# Shaping a nanobody against a bacterial thioesterase

The target is a bacterial thioesterase, or possibly one domain of it. The binding site is a largely helical surface edged by loops, where charged and nonpolar side chains lie close together.

Target sequence: MKNKEIKVRGYHLDQFGHVNNVRYPEMLEEARYHFFDQFPGFFSRVEKAGFYLPLTHISIHYKKSSFLDDILDIRTRIASLGETKVTIHQTISIKGTDRVILEADVVSVAVSIKTGKRASIEGDLRAELESIIQACGE

Starting nanobody: DVQLVESGGGLVQPGGSLRLSCAASESIAGIWLLAWYRQGPGEQRELVAVIFSDDGTIYADSVKGRFTISRDNAKNMVYLLMSNLRPEDTAVYYCNRGSKDPWGQGTQVTVSS

Residues are numbered sequentially along each chain, not by an antibody scheme, and all substitutions are in the nanobody. Every structure and effect here comes from comparing computed models, not from measurement. Each variant is built on the working design, the best one so far.

## 1. S99K

In silico, S99K should raise affinity for the target. S99, in CDR3, has no steady contact, whereas lysine packs against target G123 and D124 and forms a salt bridge with D124. The nanobody's K100 gives up its own bridge to that aspartate, so the gain may come from better-placed charge or added packing. This becomes the working design.

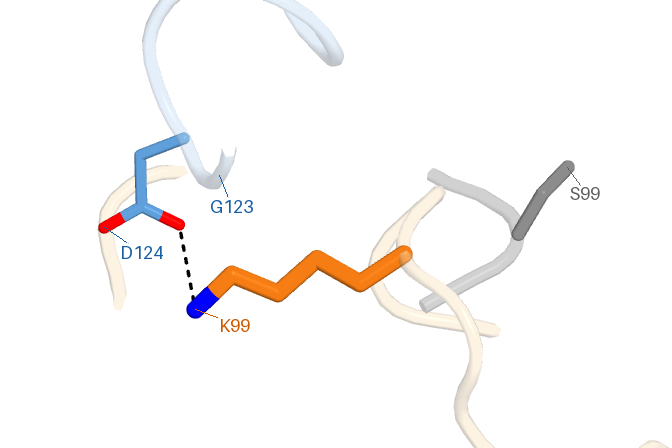
S99K beside target G123 and D124, with the old side chain gray, the new one orange and target residues blue. In every panel, a dashed line is a polar contact in that particular model; the description keeps to bonds found in a majority of the models.

## 2. W32M, L33F, Y59F

Here W32M, L33F and Y59F are examined together, and predicted binding is greatly diminished. In CDR1, W32 lies against target R45, A49, D124, L125 and E128 and hydrogen-bonds to E128, while L33 meets target A127 and E128. Y59, in CDR2, only grazes target A135. Methionine cannot supply tryptophan's hydrogen bond, but the variant has no reliable pose and no single substitution can be blamed.

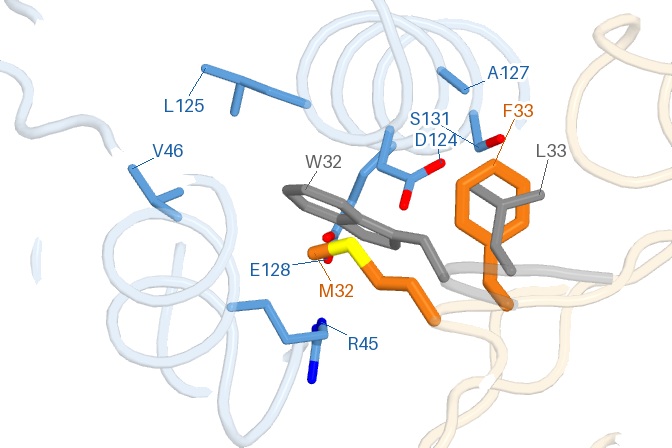
W32M and L33F near target R45, D124, A127 and E128.

## 3. F52N, G56S, G98K

Binding is evaluated for F52N, G56S and G98K, which together hurt it badly in the prediction. F52, in CDR2, rests on target R45 and E128. G56 only brushes target P40 and R45, and G98 brushes target A127. Losing a nonpolar ring or replacing the glycines could each matter, but the model cannot place this variant with confidence.

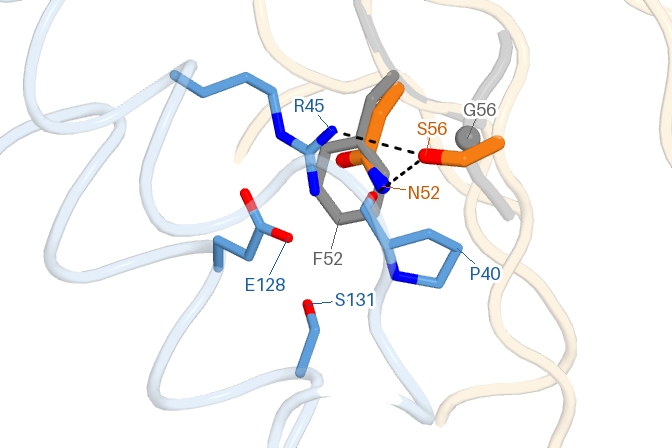
F52N and G56S near target P40, R45 and E128.

## 4. G98V

The G98V variant's modelled grip is much looser than before. Valine turns a glancing contact with target A127 into real packing. However, K99 loses its contacts with target G123 and D124, and framework L47 leaves target A135. A branched side chain here may distort CDR3 or shift the whole nanobody, so G98 stays.

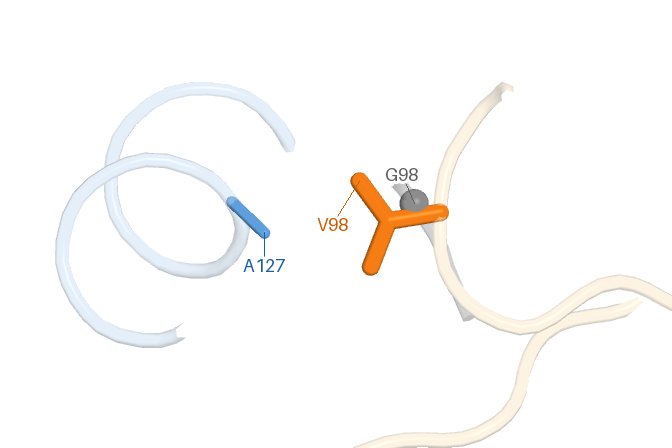
G98V beside target A127.

## 5. W32Y

W32Y should raise affinity, according to the model. Tyrosine keeps the packing on target R45, D124 and E128 and the hydrogen bond to E128, while giving up target A49 and L125. A smaller ring with a hydroxyl may suit these charged surroundings better, though the contacts alone do not explain the gain. Y32 joins the working design.

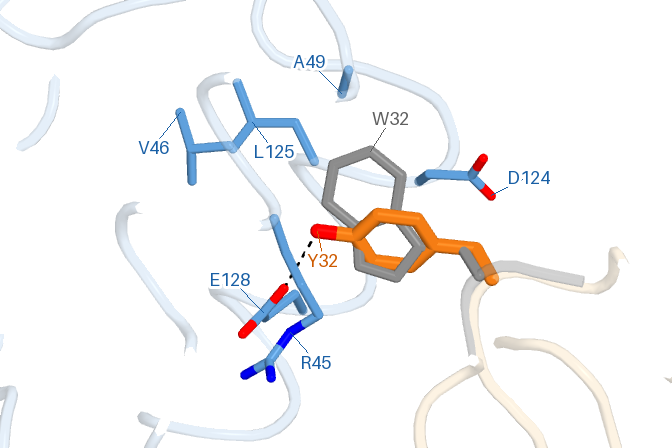
W32Y among target R45, A49, D124, L125 and E128.

## 6. Y32V

Next comes Y32V, and computed binding is sharply diminished. Valine reaches only target D124, losing tyrosine's packing on R45 and E128 and its hydrogen bond. Neighboring L33 also comes off target E128. K100 regains its bridge to target D124, but that apparently cannot replace the ring.

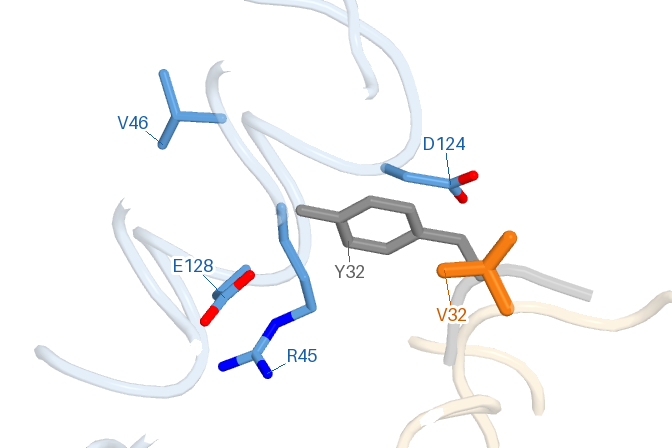
Y32V near target R45, D124 and E128.

## 7. Y32G

Y32G, when evaluated, is predicted to hurt binding severely. With no side chain, position 32 hardly reaches even target D124, although framework D61 gains a backbone hydrogen bond with target A135. Together with the valine result, this suggests the position needs bulk and a hydrogen-bond donor long enough to reach target E128.

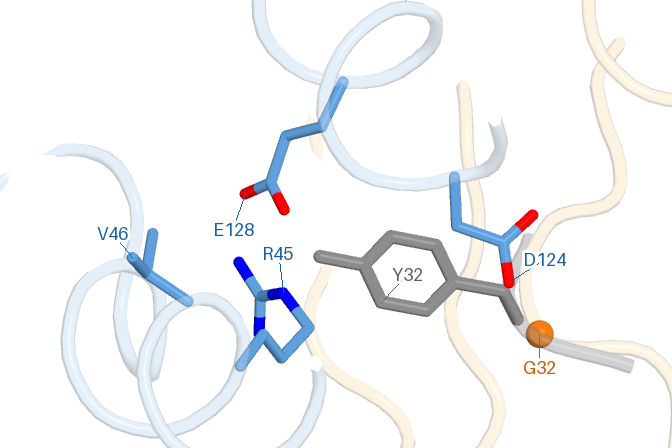
Y32G near target R45, D124 and E128.

## 8. D54L

With D54L, the predicted grip is looser than before. D54, in CDR2, packs against target R45 and forms a salt bridge with it. Leucine keeps the packing and adds target K48, but has no charge to offer. The nanobody's D55 gains a backbone hydrogen bond to target R45, and K100 engages target G123 and D124, yet these seem not to repay the lost bridge. D54 stays.

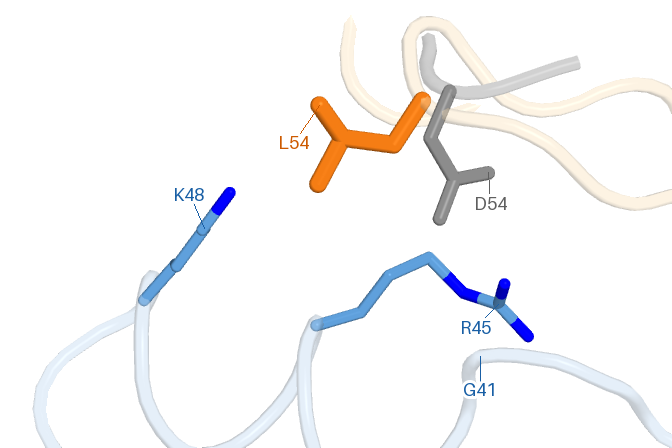
D54L beside target R45 and K48.

## 9. Y32D, D54L, R97T

In silico, combining Y32D, D54L and R97T should lower affinity greatly. No dependable pose emerges. Y32D swaps the ring for a negative charge where it faced target D124 and E128, and D54L removes the partner of target R45. R97, in CDR3, only skims target A127. The first two are plausible causes, but the shares cannot be separated.

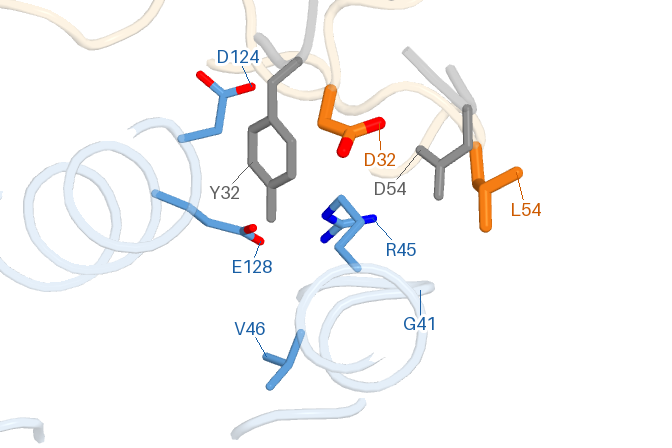
Y32D and D54L near target R45, D124 and E128.

## 10. K99T

Here K99T is examined, and predicted binding is essentially unaffected. In this comparison K99 has no steady target contact, and threonine only grazes target D124. The lysine's salt bridge therefore appears to come and go between models, which may be why replacing it costs little. The working design keeps K99.

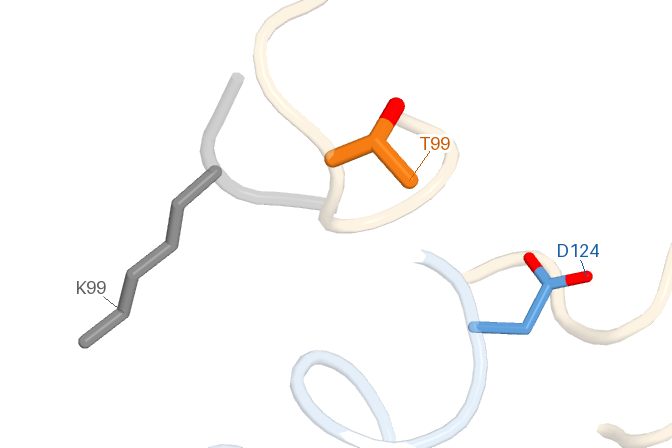
K99T near target D124, with the old nanobody laid onto the new pose.

## 11. F52L

Evaluated in the model, F52L neither clearly helps nor hurts binding. Leucine rests on target R45 and E128 just as phenylalanine does, while D61 gains a backbone hydrogen bond with target A135 and K100 bridges to target D124. A sizable nonpolar side chain seems sufficient here, aromatic or not. F52 is retained.

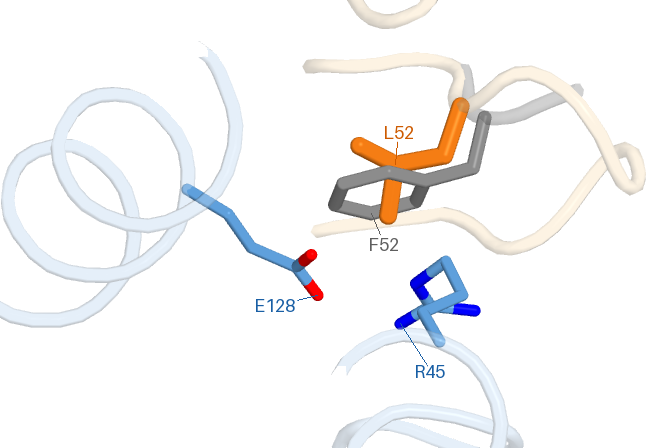
F52L beside target R45 and E128.

## 12. D54S

The D54S variant's computed grip is far looser than before. Serine makes only faint contact with target R45, losing both the salt bridge and the packing, though K100 bridges to target D124. Leucine at least preserved the packing, which may explain its milder penalty.

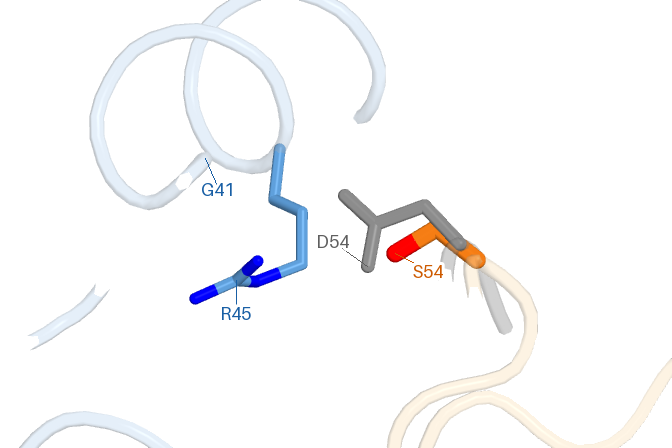
D54S near target G41 and R45.

## 13. G56R

G56R should lower affinity steeply, the model predicts. Glycine in this CDR2 position only brushes target R45. Arginine packs on target P40 but brings its positive charge close to that of R45. Repulsion probably outweighs both the new packing and a regained bridge from K100 to target D124.

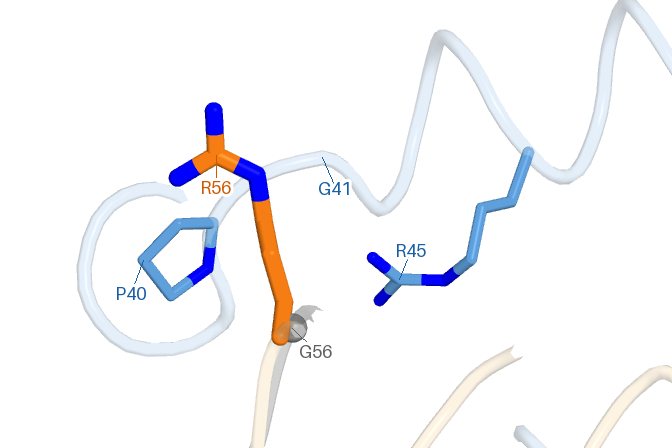
G56R near target P40, G41 and R45.

## 14. I31V, L34I, G56N

Now I31V, L34I and G56N are examined together, and predicted binding is enhanced. CDR1 positions 31 and 34 have no steady target contact before or after. N56 packs on target P40 and hydrogen-bonds to its backbone, reaching the loop without arginine's charge. It is the likeliest contributor, but indirect effects from the other two cannot be excluded. All three enter the working design.

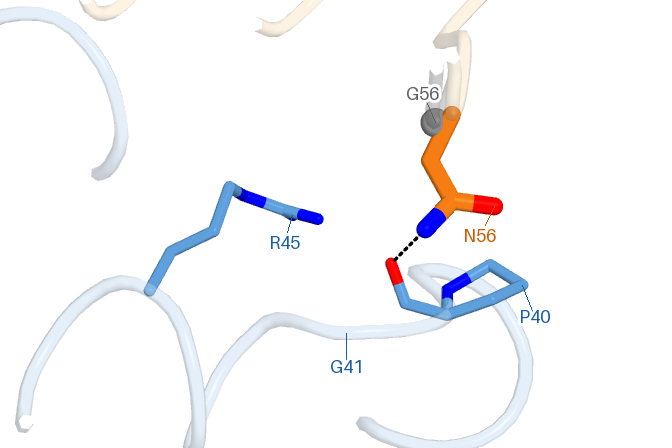
G56N near target P40, G41 and R45.

## 15. L33K, F52I, N56D

Binding is evaluated for L33K, F52I and N56D, and the set is expected to hurt it badly. L33K puts a charge where leucine packed on target A127 and E128. F52I reshapes the side chain lying on target R45 and E128. N56D removes the amide that can donate a hydrogen bond to the backbone of target P40. With no trustworthy pose, the cause remains unresolved.

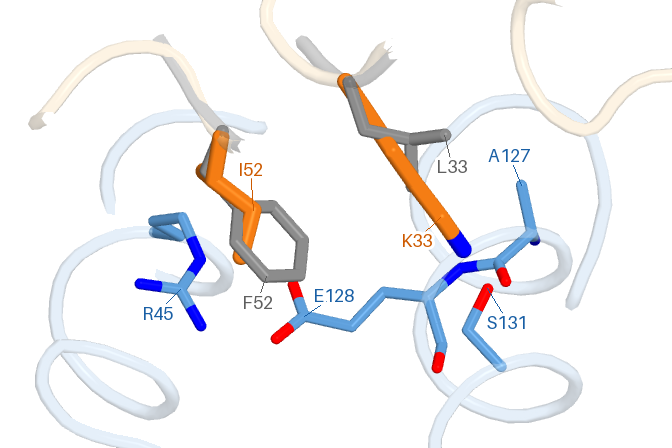
L33K and F52I near target R45, A127 and E128, with the variant laid onto the earlier design's pose.

## 16. Y32W, S53D, N56G

With Y32W, S53D and N56G, the modelled grip is much looser than before. Tryptophan keeps the hydrogen bond to target E128 and again reaches target A49 and L125, while glycine abandons target P40. Position 53, in CDR2, has no steady contact either way. Undoing substitutions from two earlier improvements probably contributes, but S53D may also act indirectly.

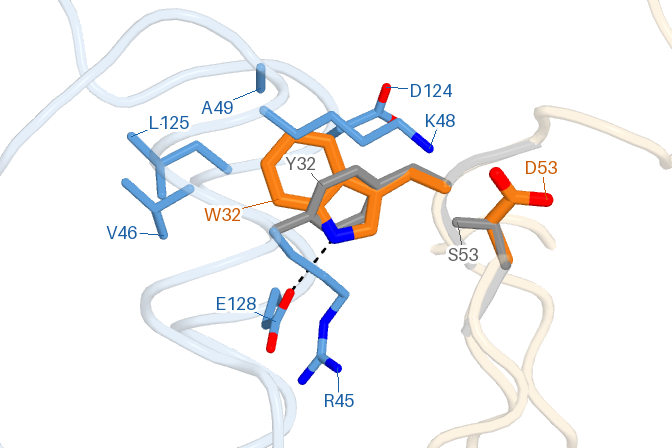
Y32W and S53D near target R45, A49, D124 and E128.

## 17. D54S

In silico, D54S on the present working design should lower affinity greatly. Serine cannot reproduce aspartate's salt bridge to target R45, and this time the model finds no convincing pose. Having N56 nearby evidently does not make D54 dispensable.

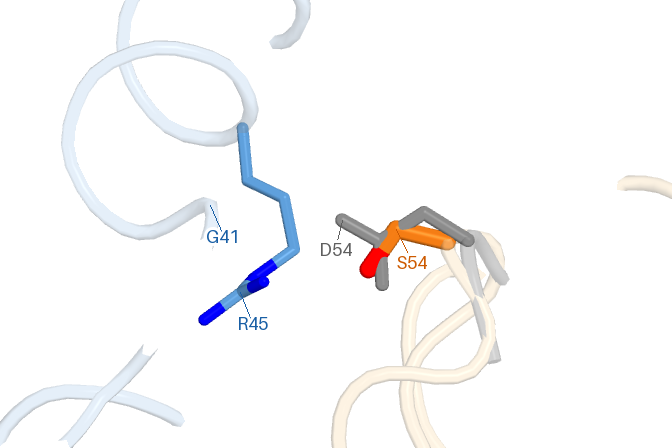
D54S near target G41 and R45, with the variant laid onto the earlier design's pose.

## 18. D54A

Here D54A is examined, and computed binding is greatly diminished. Alanine has no steady contact with the target, and K99 loses target G123 and D124. New interactions form from N56 to target R45, D61 to target A135 and K100 to target D124. These rearrangements appear to be a poor exchange for the aspartate's charge and packing.

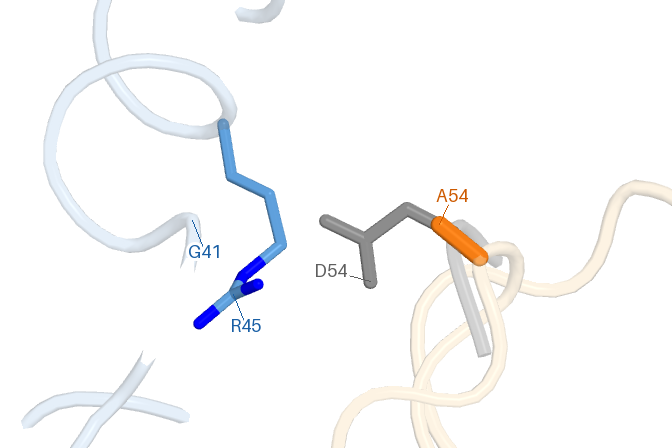
D54A near target G41 and R45.

## What this target wants

The best design overall is variant 14, carrying I31V, W32Y, L34I, G56N and S99K. Its interface is modelled with confidence, and it is predicted to bind far better than the starting nanobody.

Final sequence: DVQLVESGGGLVQPGGSLRLSCAASESIAGVYLIAWYRQGPGEQRELVAVIFSDDNTIYADSVKGRFTISRDNAKNMVYLLMSNLRPEDTAVYYCNRGKKDPWGQGTQVTVSS

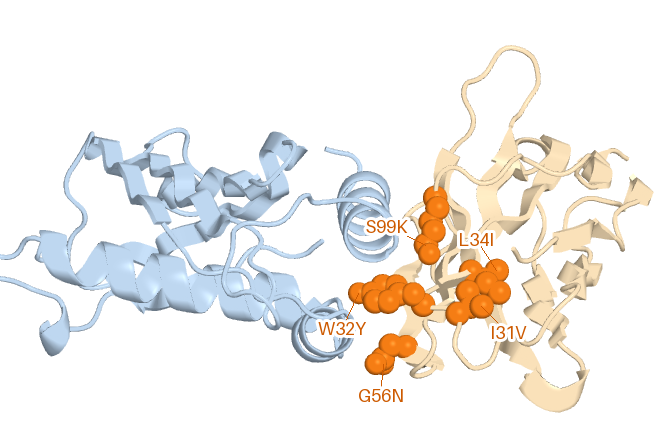
The final complex, with the target pale blue, the nanobody pale orange and side chains that differ from the start as orange spheres.

The predictions favor an interface centered on target R45, D124 and E128. Nanobody position 32 needs an aromatic hydrogen-bond donor spanning those residues, preferably tyrosine. Position 54 favors aspartate paired with target R45, and position 52 accepts phenylalanine or leucine.

At the edges, the models favor asparagine at nanobody position 56 against target P40, though it is never tested alone. Lysine at 99 near target D124 improves on serine, but threonine later does about as well. Nonpolar L33, L47 and I58 complete the interface, against target A127 and E128, the helix around Q134, and F39 respectively, although their individual worth is untested.

The predictions argue against small side chains at nanobody position 32, losing the negative charge at 54, arginine at 56 beside target R45, and valine in place of G98.